A nanobody against an FeS cluster biogenesis protein

We start with this nanobody, our binder: QVQLVESGGGLVQPGRSLRLSCAASGYTIEDAYLAWYRQAPGKQRELVASIFVGDYTYYADSVKGRFTISRDNGKNTVYLQMNSLKPEDTAVYYCNVGRLRYWGQGTQVTVSS

Its target is an FeS cluster biogenesis domain-containing protein from Candidatus Methanoliparum: MGLITDRAAKELRSILEDESKKGRKLMVRIFLNGVNEYGPCFSLKLEDNLSDKDIKIIEKGIPLIFENSLKLEIGNLQIDYIDDQCCSGFTIKDVGINGGCGLNCSGCNR

In silico complex, binder last:
């Protein structure tokens, strides 16, 4: 099971290419934004900052960054993109458990 | 080998406090997801509190405001401070590391009026 699906990579590549045309070379940061009853909650954002506490990896052509302290839990995640009748957007699932910090159709998490 | 040893349980009167400790060996807790669970007689084990990096925490509604999870990375130990104890807090408390993988033996907490 890969960290990022082909569909999510396609959508991210499109976004990153558009930003590059505007002169911004961005990366995708996976960051911790909380803990709930199902475990750690992660989200995505675009940024150009890289510190000495970060790990950078390239997955399916997408530059992904995250703090080194998160590495044990990052291995449990999958970034996907859904586009159905209910909603569309990026999702981050913890493939090791049911539930999590997932969205319902009204809240598209990234 | 991973070992988790809980301590600090006991018999106390309602309204009192206890501090549970869980000393880990064979596993470094610094970047780990750490949790306390409890199990009352005849009930399923339930999550009480958890802590992760950046000191993000979760508390069950039944203990929020009364219990505090914390850790000391230097001692490789996780704690649960339990204040304003109630009879419904009576249970065996278990330390958990590794998202339900490693468990301690449990320490009994009995709150009796």
């Amino acid at each position: 099971m890969g960290l990022i699906t082909d569909r999510a990579a396609k959508e991210l590549r499109s976004i990153l290419e558009d930003e590059s045309k505007k002169g911004r070379k961005l990366m995708v940061r996976i960051f911790l934004n909380g803990v709930n009853e199902y475990g750690p909650c992660f989200s995505l954002k675009l940024e150009d900052n890289l510190s000495d506490k970060d790990i950078k990896i390239i997955e399916k052509g997408i530059p992904l960054i995250f703090e080194n302290s998160l590495k044990l839990e990052i291995g449990n995640l999958q970034i996907d993109y859904i586009d159905d009748q209910c909603c569309s957007g990026f999702t981050i699932k913890d493939v090791g458990i049911n539930g999590g910090c997932g969205l319902n159709c009204s809240g598209c998490n990234r | 080998q991973v070992q988790l040893v809980e301590s600090g349980g006991g018999l106390v009167q309602p309204g009192r406090s206890l501090r549970l400790s869980c000393a880990a060996s064979g596993y470094t807790i610094e970047d780990a997801y750490l949790a306390w669970y409890r199990q009352a007689p005849g009930k399923q084990r339930e999550l009480v509190a958890s802590i992760f990096v950046g000191d993000y925490t979760y508390y069950a509604d039944s203990v929020k405001g009364r219990f505090t999870i914390s850790r000391d990375n230097g001692k490789n130990t996780v704690y649960l401070q339990m204040n304003s104890l109630k009879p419904e807090d009576t249970a065996v408390y278990y330390c958990n590391v590794g998202r339900l993988r490693y468990w301690g033996q449990g320490t009994q907490v009995t709150v009796s009026s």

Every structure and outcome here comes from computer prediction, not from an experiment. Residues are numbered sequentially along each chain, not by an antibody scheme.

Let's see how the binder sits. In CDR2, F52 rests against target L32, P40, L70 and E73, while Y56 covers target L32, G34 and V35, and Y58 follows target V35, N36 and E37. Framework L47 also meets that glutamate. In CDR1, D31 touches target S69, and Y33 lies over target G39 and P40. From CDR3, R99 hydrogen-bonds to the backbone of target Y38 and forms salt bridges with target E73 and D94. Each round makes swaps in the best binder so far, which we'll call the template.

Round 1. With V53T/Y56M/L100P/R101E, computed binding goes down sharply. V53 only grazes the target, Y56 lies along target L32, G34 and V35, and the two CDR3 residues have no lasting contact. The variant has no reliable placement, so we cannot trace the loss to any one swap.

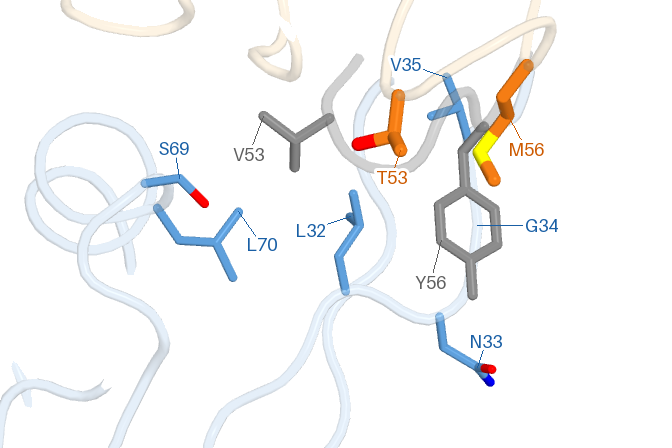
Y56M and V53T, old side chains in gray and new in orange, with target L32, V35, S69 and L70 in blue. In every panel, a dashed line is a polar contact in that particular model; the description keeps to bonds found in a majority of the models.

Round 2. G54Y, in CDR2, outperforms the template in silico. Glycine makes no stable contact, whereas tyrosine leans on target L32 and E67 and hydrogen-bonds to the latter. It probably suits this mixed patch by offering a ring to the leucine and a hydroxyl to the glutamate. This becomes our template.

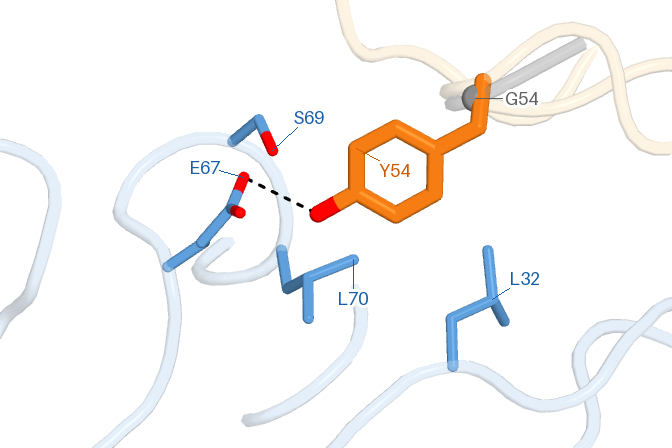
G54Y with target L32, E67, S69 and L70.

Round 3. Y33L leaves computed binding about level. Leucine keeps target P40 but gives up the tyrosine's contacts with G39 and E73. Meanwhile binder F52 reaches target V35, and binder Y54 gains a hydrogen bond to target S69, which may compensate. We keep Y33.

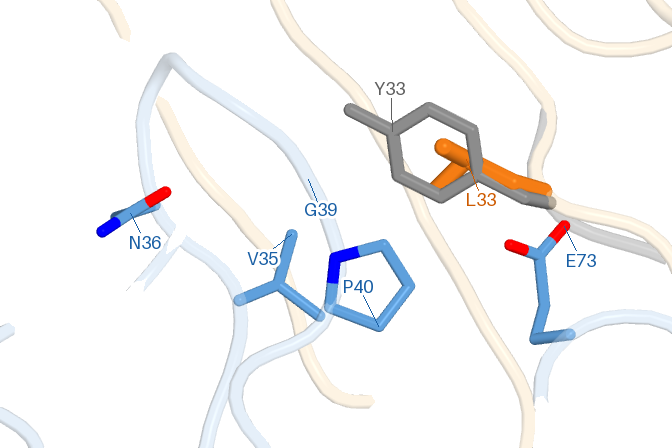
Y33L with target G39, P40 and E73.

Round 4. V53L/Y54G/Y56M/G98R is expected to hurt badly. L53 settles against target S69 and L70, M56 keeps most of the tyrosine's contacts, and R98 adds salt bridges to target E73 and D94. Yet G54 lets go of target L32 and E67. That loss may outweigh the additions, though the swaps are not separated here.

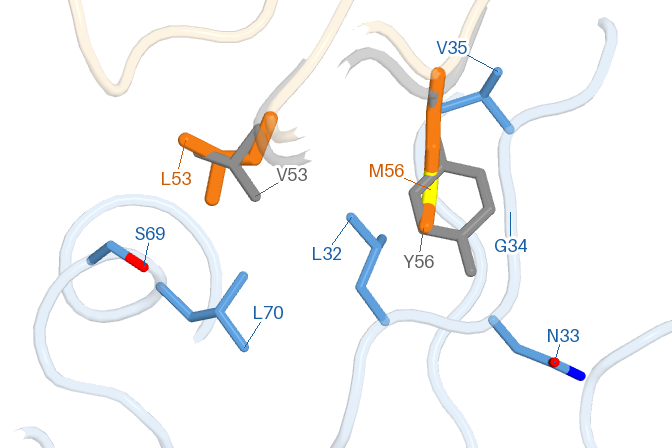
Y56M and V53L with target L32, V35, S69 and L70.

Round 5. V53L/Y54H/G98S/L100F underperforms in silico. Histidine preserves the hydrogen bond to target E67 but loses the packing against L32. L53 meets target S69 and L70, S98 brushes target E73, and F100 touches target I97 as the template's leucine does. A hydrogen bond alone may be insufficient at binder position 54, but the other swaps could contribute.

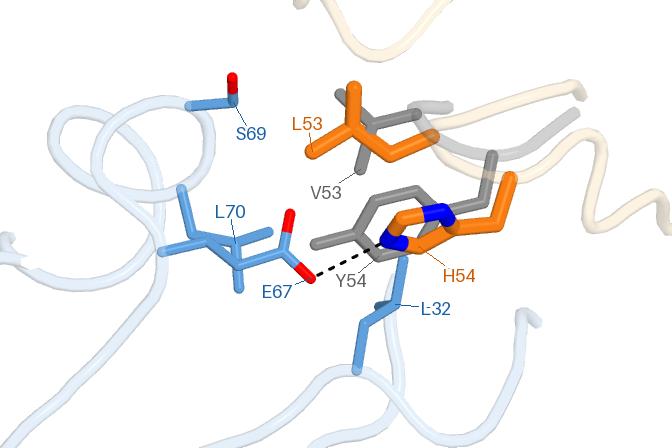
Y54H and V53L with target L32, E67, S69 and L70.

Round 6. Y54P sends computed binding steeply down. The contacts with target L32 and E67 disappear, and proline supplies nothing in their place. This single swap points directly at position 54, although proline may also strain the loop by restricting its backbone.

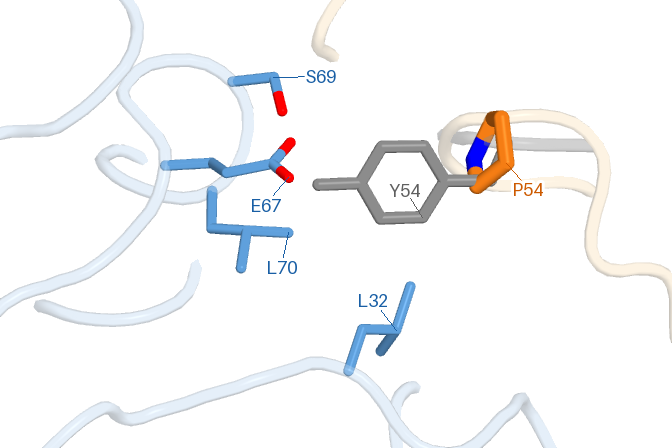
Y54P with target L32, E67, S69 and L70.

Round 7. Y58W performs much like the template in silico. Tryptophan lies along target V35, N36 and E37, just as tyrosine does. This stretch seems to accept either flat aromatic face without rewarding the larger one, and Y58 stays.

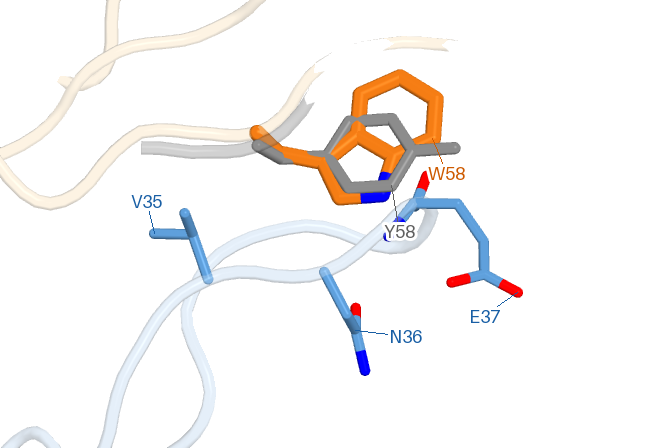
Y58W with target V35, N36 and E37.

Round 8. For Y33F/V53G/Y54P/D55N, computed binding goes far down. In the template, Y33 covers target G39, P40 and E73, while V53 and D55 make little or no contact. The variant's position is too uncertain to read new contacts, but it includes Y54P, which is costly enough alone to be a plausible cause.

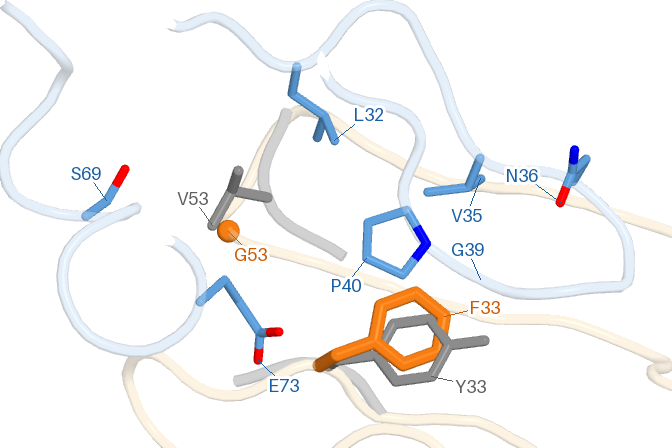
Y33F and V53G with target L32, G39, P40, S69 and E73.

Round 9. S50Q, in CDR2, is expected to hurt a great deal. The serine only skims target V35, and with glutamine no convincing complex emerges. Perhaps the longer side chain has no room here: a residue with little contact may still need to be small.

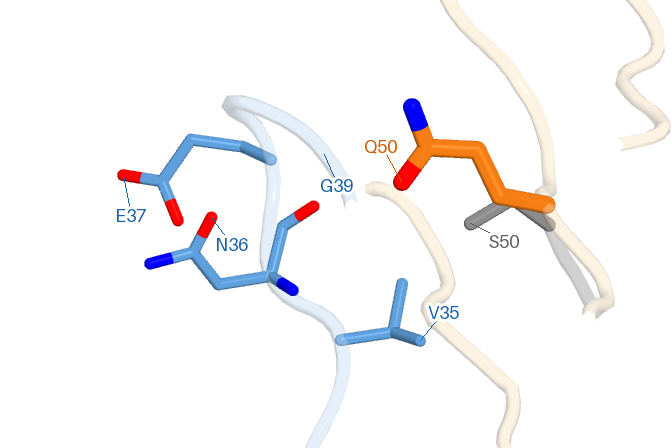
S50Q with target V35, N36, E37 and G39.

Round 10. V53L/Y54G/L100E/R101T underperforms by a wide margin in silico. L53 rests on target L70, E100 trades the leucine's contact with target I97 for a hydrogen bond to target N98, and position 101 stays out of contact. Once more, glycine at binder position 54 abandons target L32 and E67, a likely part of the loss.

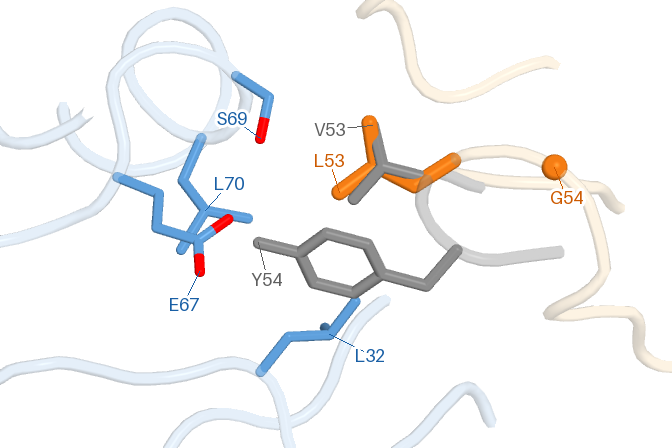
V53L and Y54G with target L32, E67, S69 and L70.

Round 11. With F52Y/Y56A/G98N/L100G, computed binding goes up. Y52 keeps target L32, P40, L70 and E73, while A56 retains only V35 of the target stretch that tyrosine covers. Binder N98 grazes target L72 and E73, and G100 releases target I97. Binder Y54 gains a hydrogen bond to target S69, but that also appears in round 3 without a net benefit. The contacts don't clearly explain the gain, and all four swaps enter the template together.

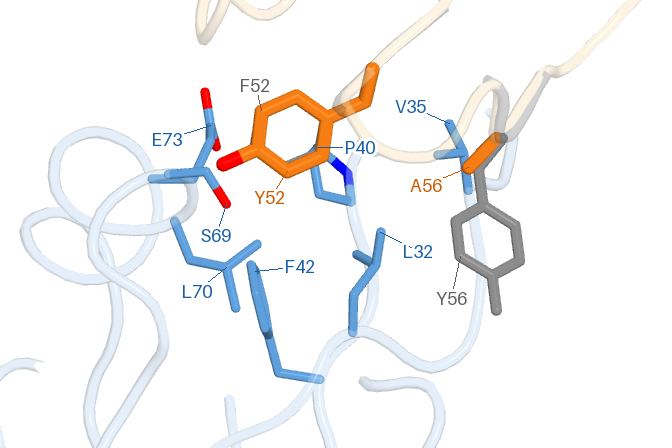
F52Y and Y56A with target L32, V35, P40, L70 and E73.

Round 12. R99V, in CDR3, takes computed binding down heavily. Arginine forms salt bridges with target E73 and D94 and a hydrogen bond to the backbone of target Y38, whereas valine makes only glancing contacts. Binder Y52 picks up target V35 without making up the difference. This acidic site apparently favors a long, positive side chain.

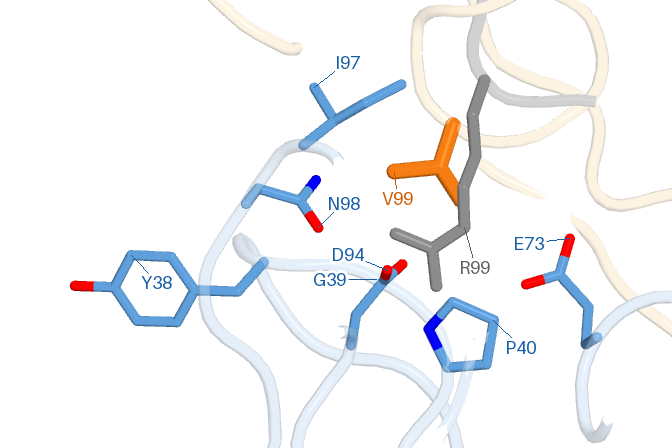
R99V with target Y38, P40, E73 and D94.

Round 13. Y58P greatly underperforms in silico. The ring lying along target V35, N36 and E37 is gone, and the binder can no longer be placed with confidence. Since tryptophan is tolerated, the likely trouble is the missing aromatic surface, proline's effect on the backbone, or both.

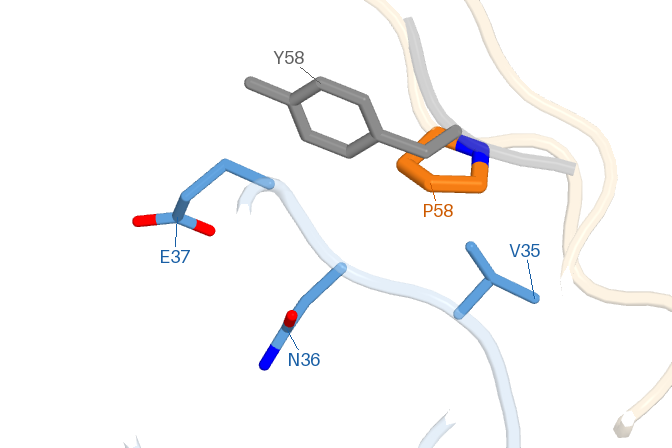
Y58P, laid onto the earlier design's pose, with target V35, N36 and E37.

Round 14. Y33F/Y52R/Y54N/T57D is expected to hurt severely. It replaces the tyrosines covering target L32, V35, P40 and L70, and adds a charge where T57 brushes target V35. No dependable arrangement is predicted. Arginine may fit poorly among the largely nonpolar neighbors of binder position 52, but we cannot single it out.

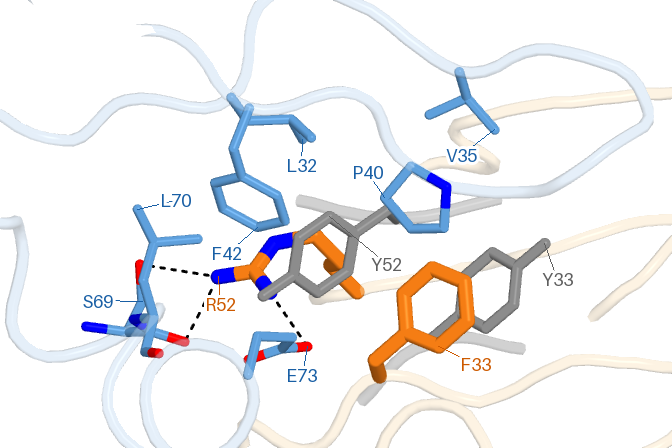
Y52R and Y33F with target L32, V35, P40, L70 and E73.

Round 15. After Y52F/Y54G/A56M/N98R, computed binding is far lower. F52 keeps the same partners, M56 spreads across target L32 through V35, and R98 and the unchanged V53 settle on target L72 and S69, respectively. However, G54 loses target L32 and the hydrogen bonds to E67 and S69. Broader packing elsewhere again seems unable to replace that tyrosine.

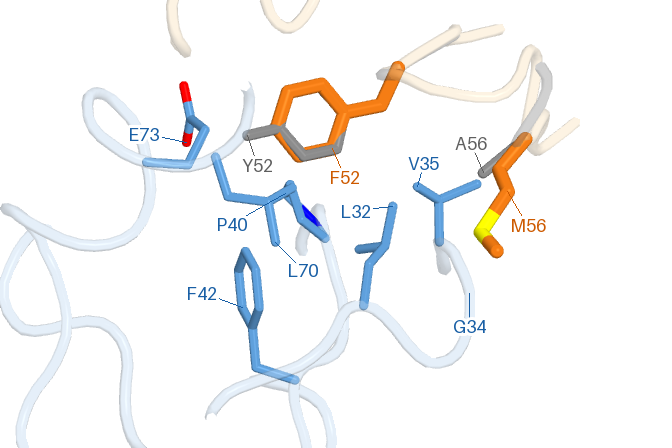
Y52F and A56M with target L32, G34, V35, P40 and L70.

Round 16. D31N, in CDR1, is expected neither to help nor to hurt. Asparagine sits against target S69 just as the similarly shaped aspartate does, suggesting that the negative charge matters little here. The template keeps D31.

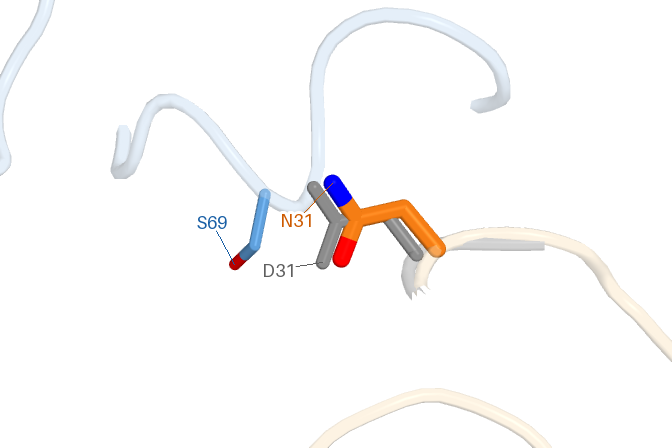
D31N with target S69.

Round 17. Y52F/V53G/Y54E/A56M markedly underperforms in silico. These swaps alter the CDR2 face that meets target L32, V35 and L70, and the new contacts cannot be trusted. Glutamate at binder position 54 could repel target E67, the tyrosine's hydrogen-bond partner, though that remains an inference.

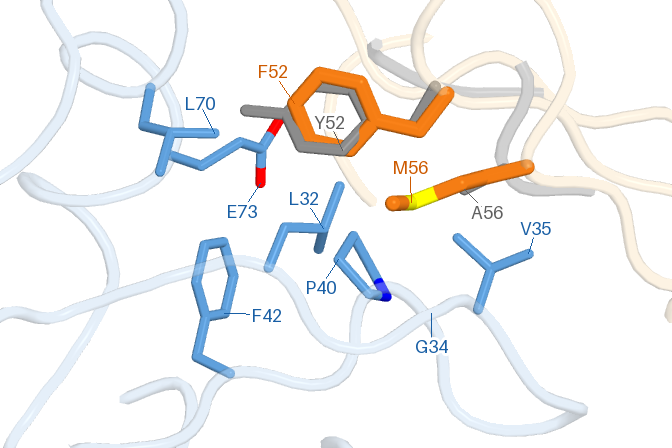
Y52F and A56M with target L32, V35, P40, L70 and E73.

Round 18. Y27G/D31E/Y52L/Y54N brings computed binding a long way down. In the template, Y27 skims target L72, D31 touches target S69, and both Y52 and Y54 rest on target L32. Losing those two rings is a plausible cause, but without a credible placement we have no new contacts to check.

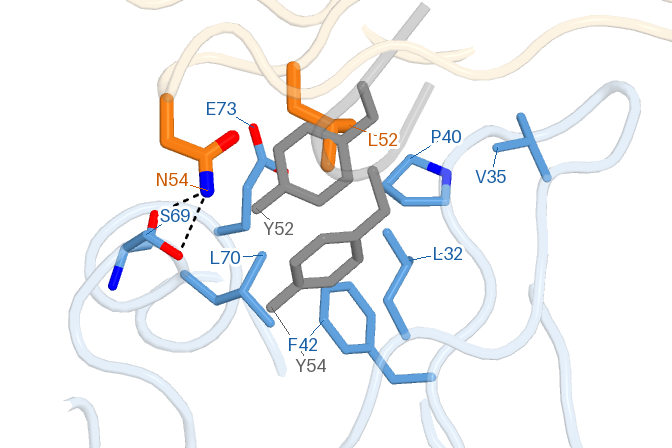
Y52L and Y54N with target L32, P40, S69, L70 and E73.

The best design overall is the template from round 11: QVQLVESGGGLVQPGRSLRLSCAASGYTIEDAYLAWYRQAPGKQRELVASIYVYDATYYADSVKGRFTISRDNGKNTVYLQMNSLKPEDTAVYYCNVNRGRYWGQGTQVTVSS

It carries F52Y/G54Y/Y56A/G98N/L100G and far outperforms the starting nanobody in silico, with moderate confidence in its predicted interface.

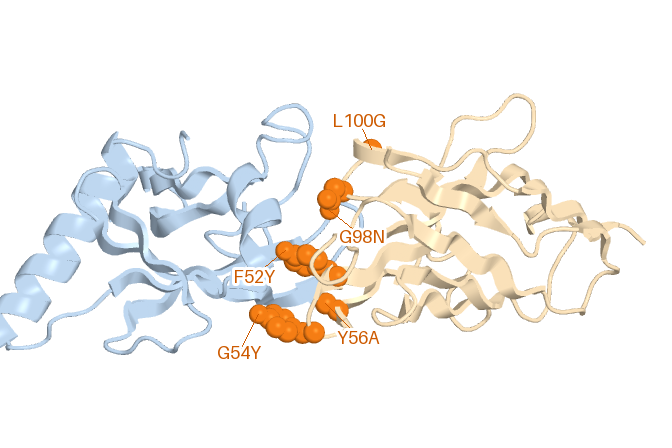
The whole final complex, with the target in pale blue, the binder in pale orange and side chains that differ from the start as orange spheres.

So what does this target want from a binder? The predictions favor an aromatic CDR2 face and a positive anchor in CDR3. Tyrosine at position 54 covers target L32 while hydrogen-bonding to E67 and S69. Tyrosine or phenylalanine at 52 fits against target L32, P40, L70 and E73, and tyrosine or tryptophan at 58 follows target V35 through E37. Arginine at 99 pairs with target E73 and D94 and reaches the backbone of Y38.

Elsewhere the binder has some latitude: position 31 accepts asparagine, 33 accepts leucine, and 56 can shrink to alanine, at least alongside its companion swaps. The predictions argue against proline at 54 or 58, enlarging S50 to glutamine, and trading R99 for a short nonpolar side chain. Most consistently, they favor keeping Y54, since every variant that replaces it loses computed binding, whatever contacts it gains elsewhere.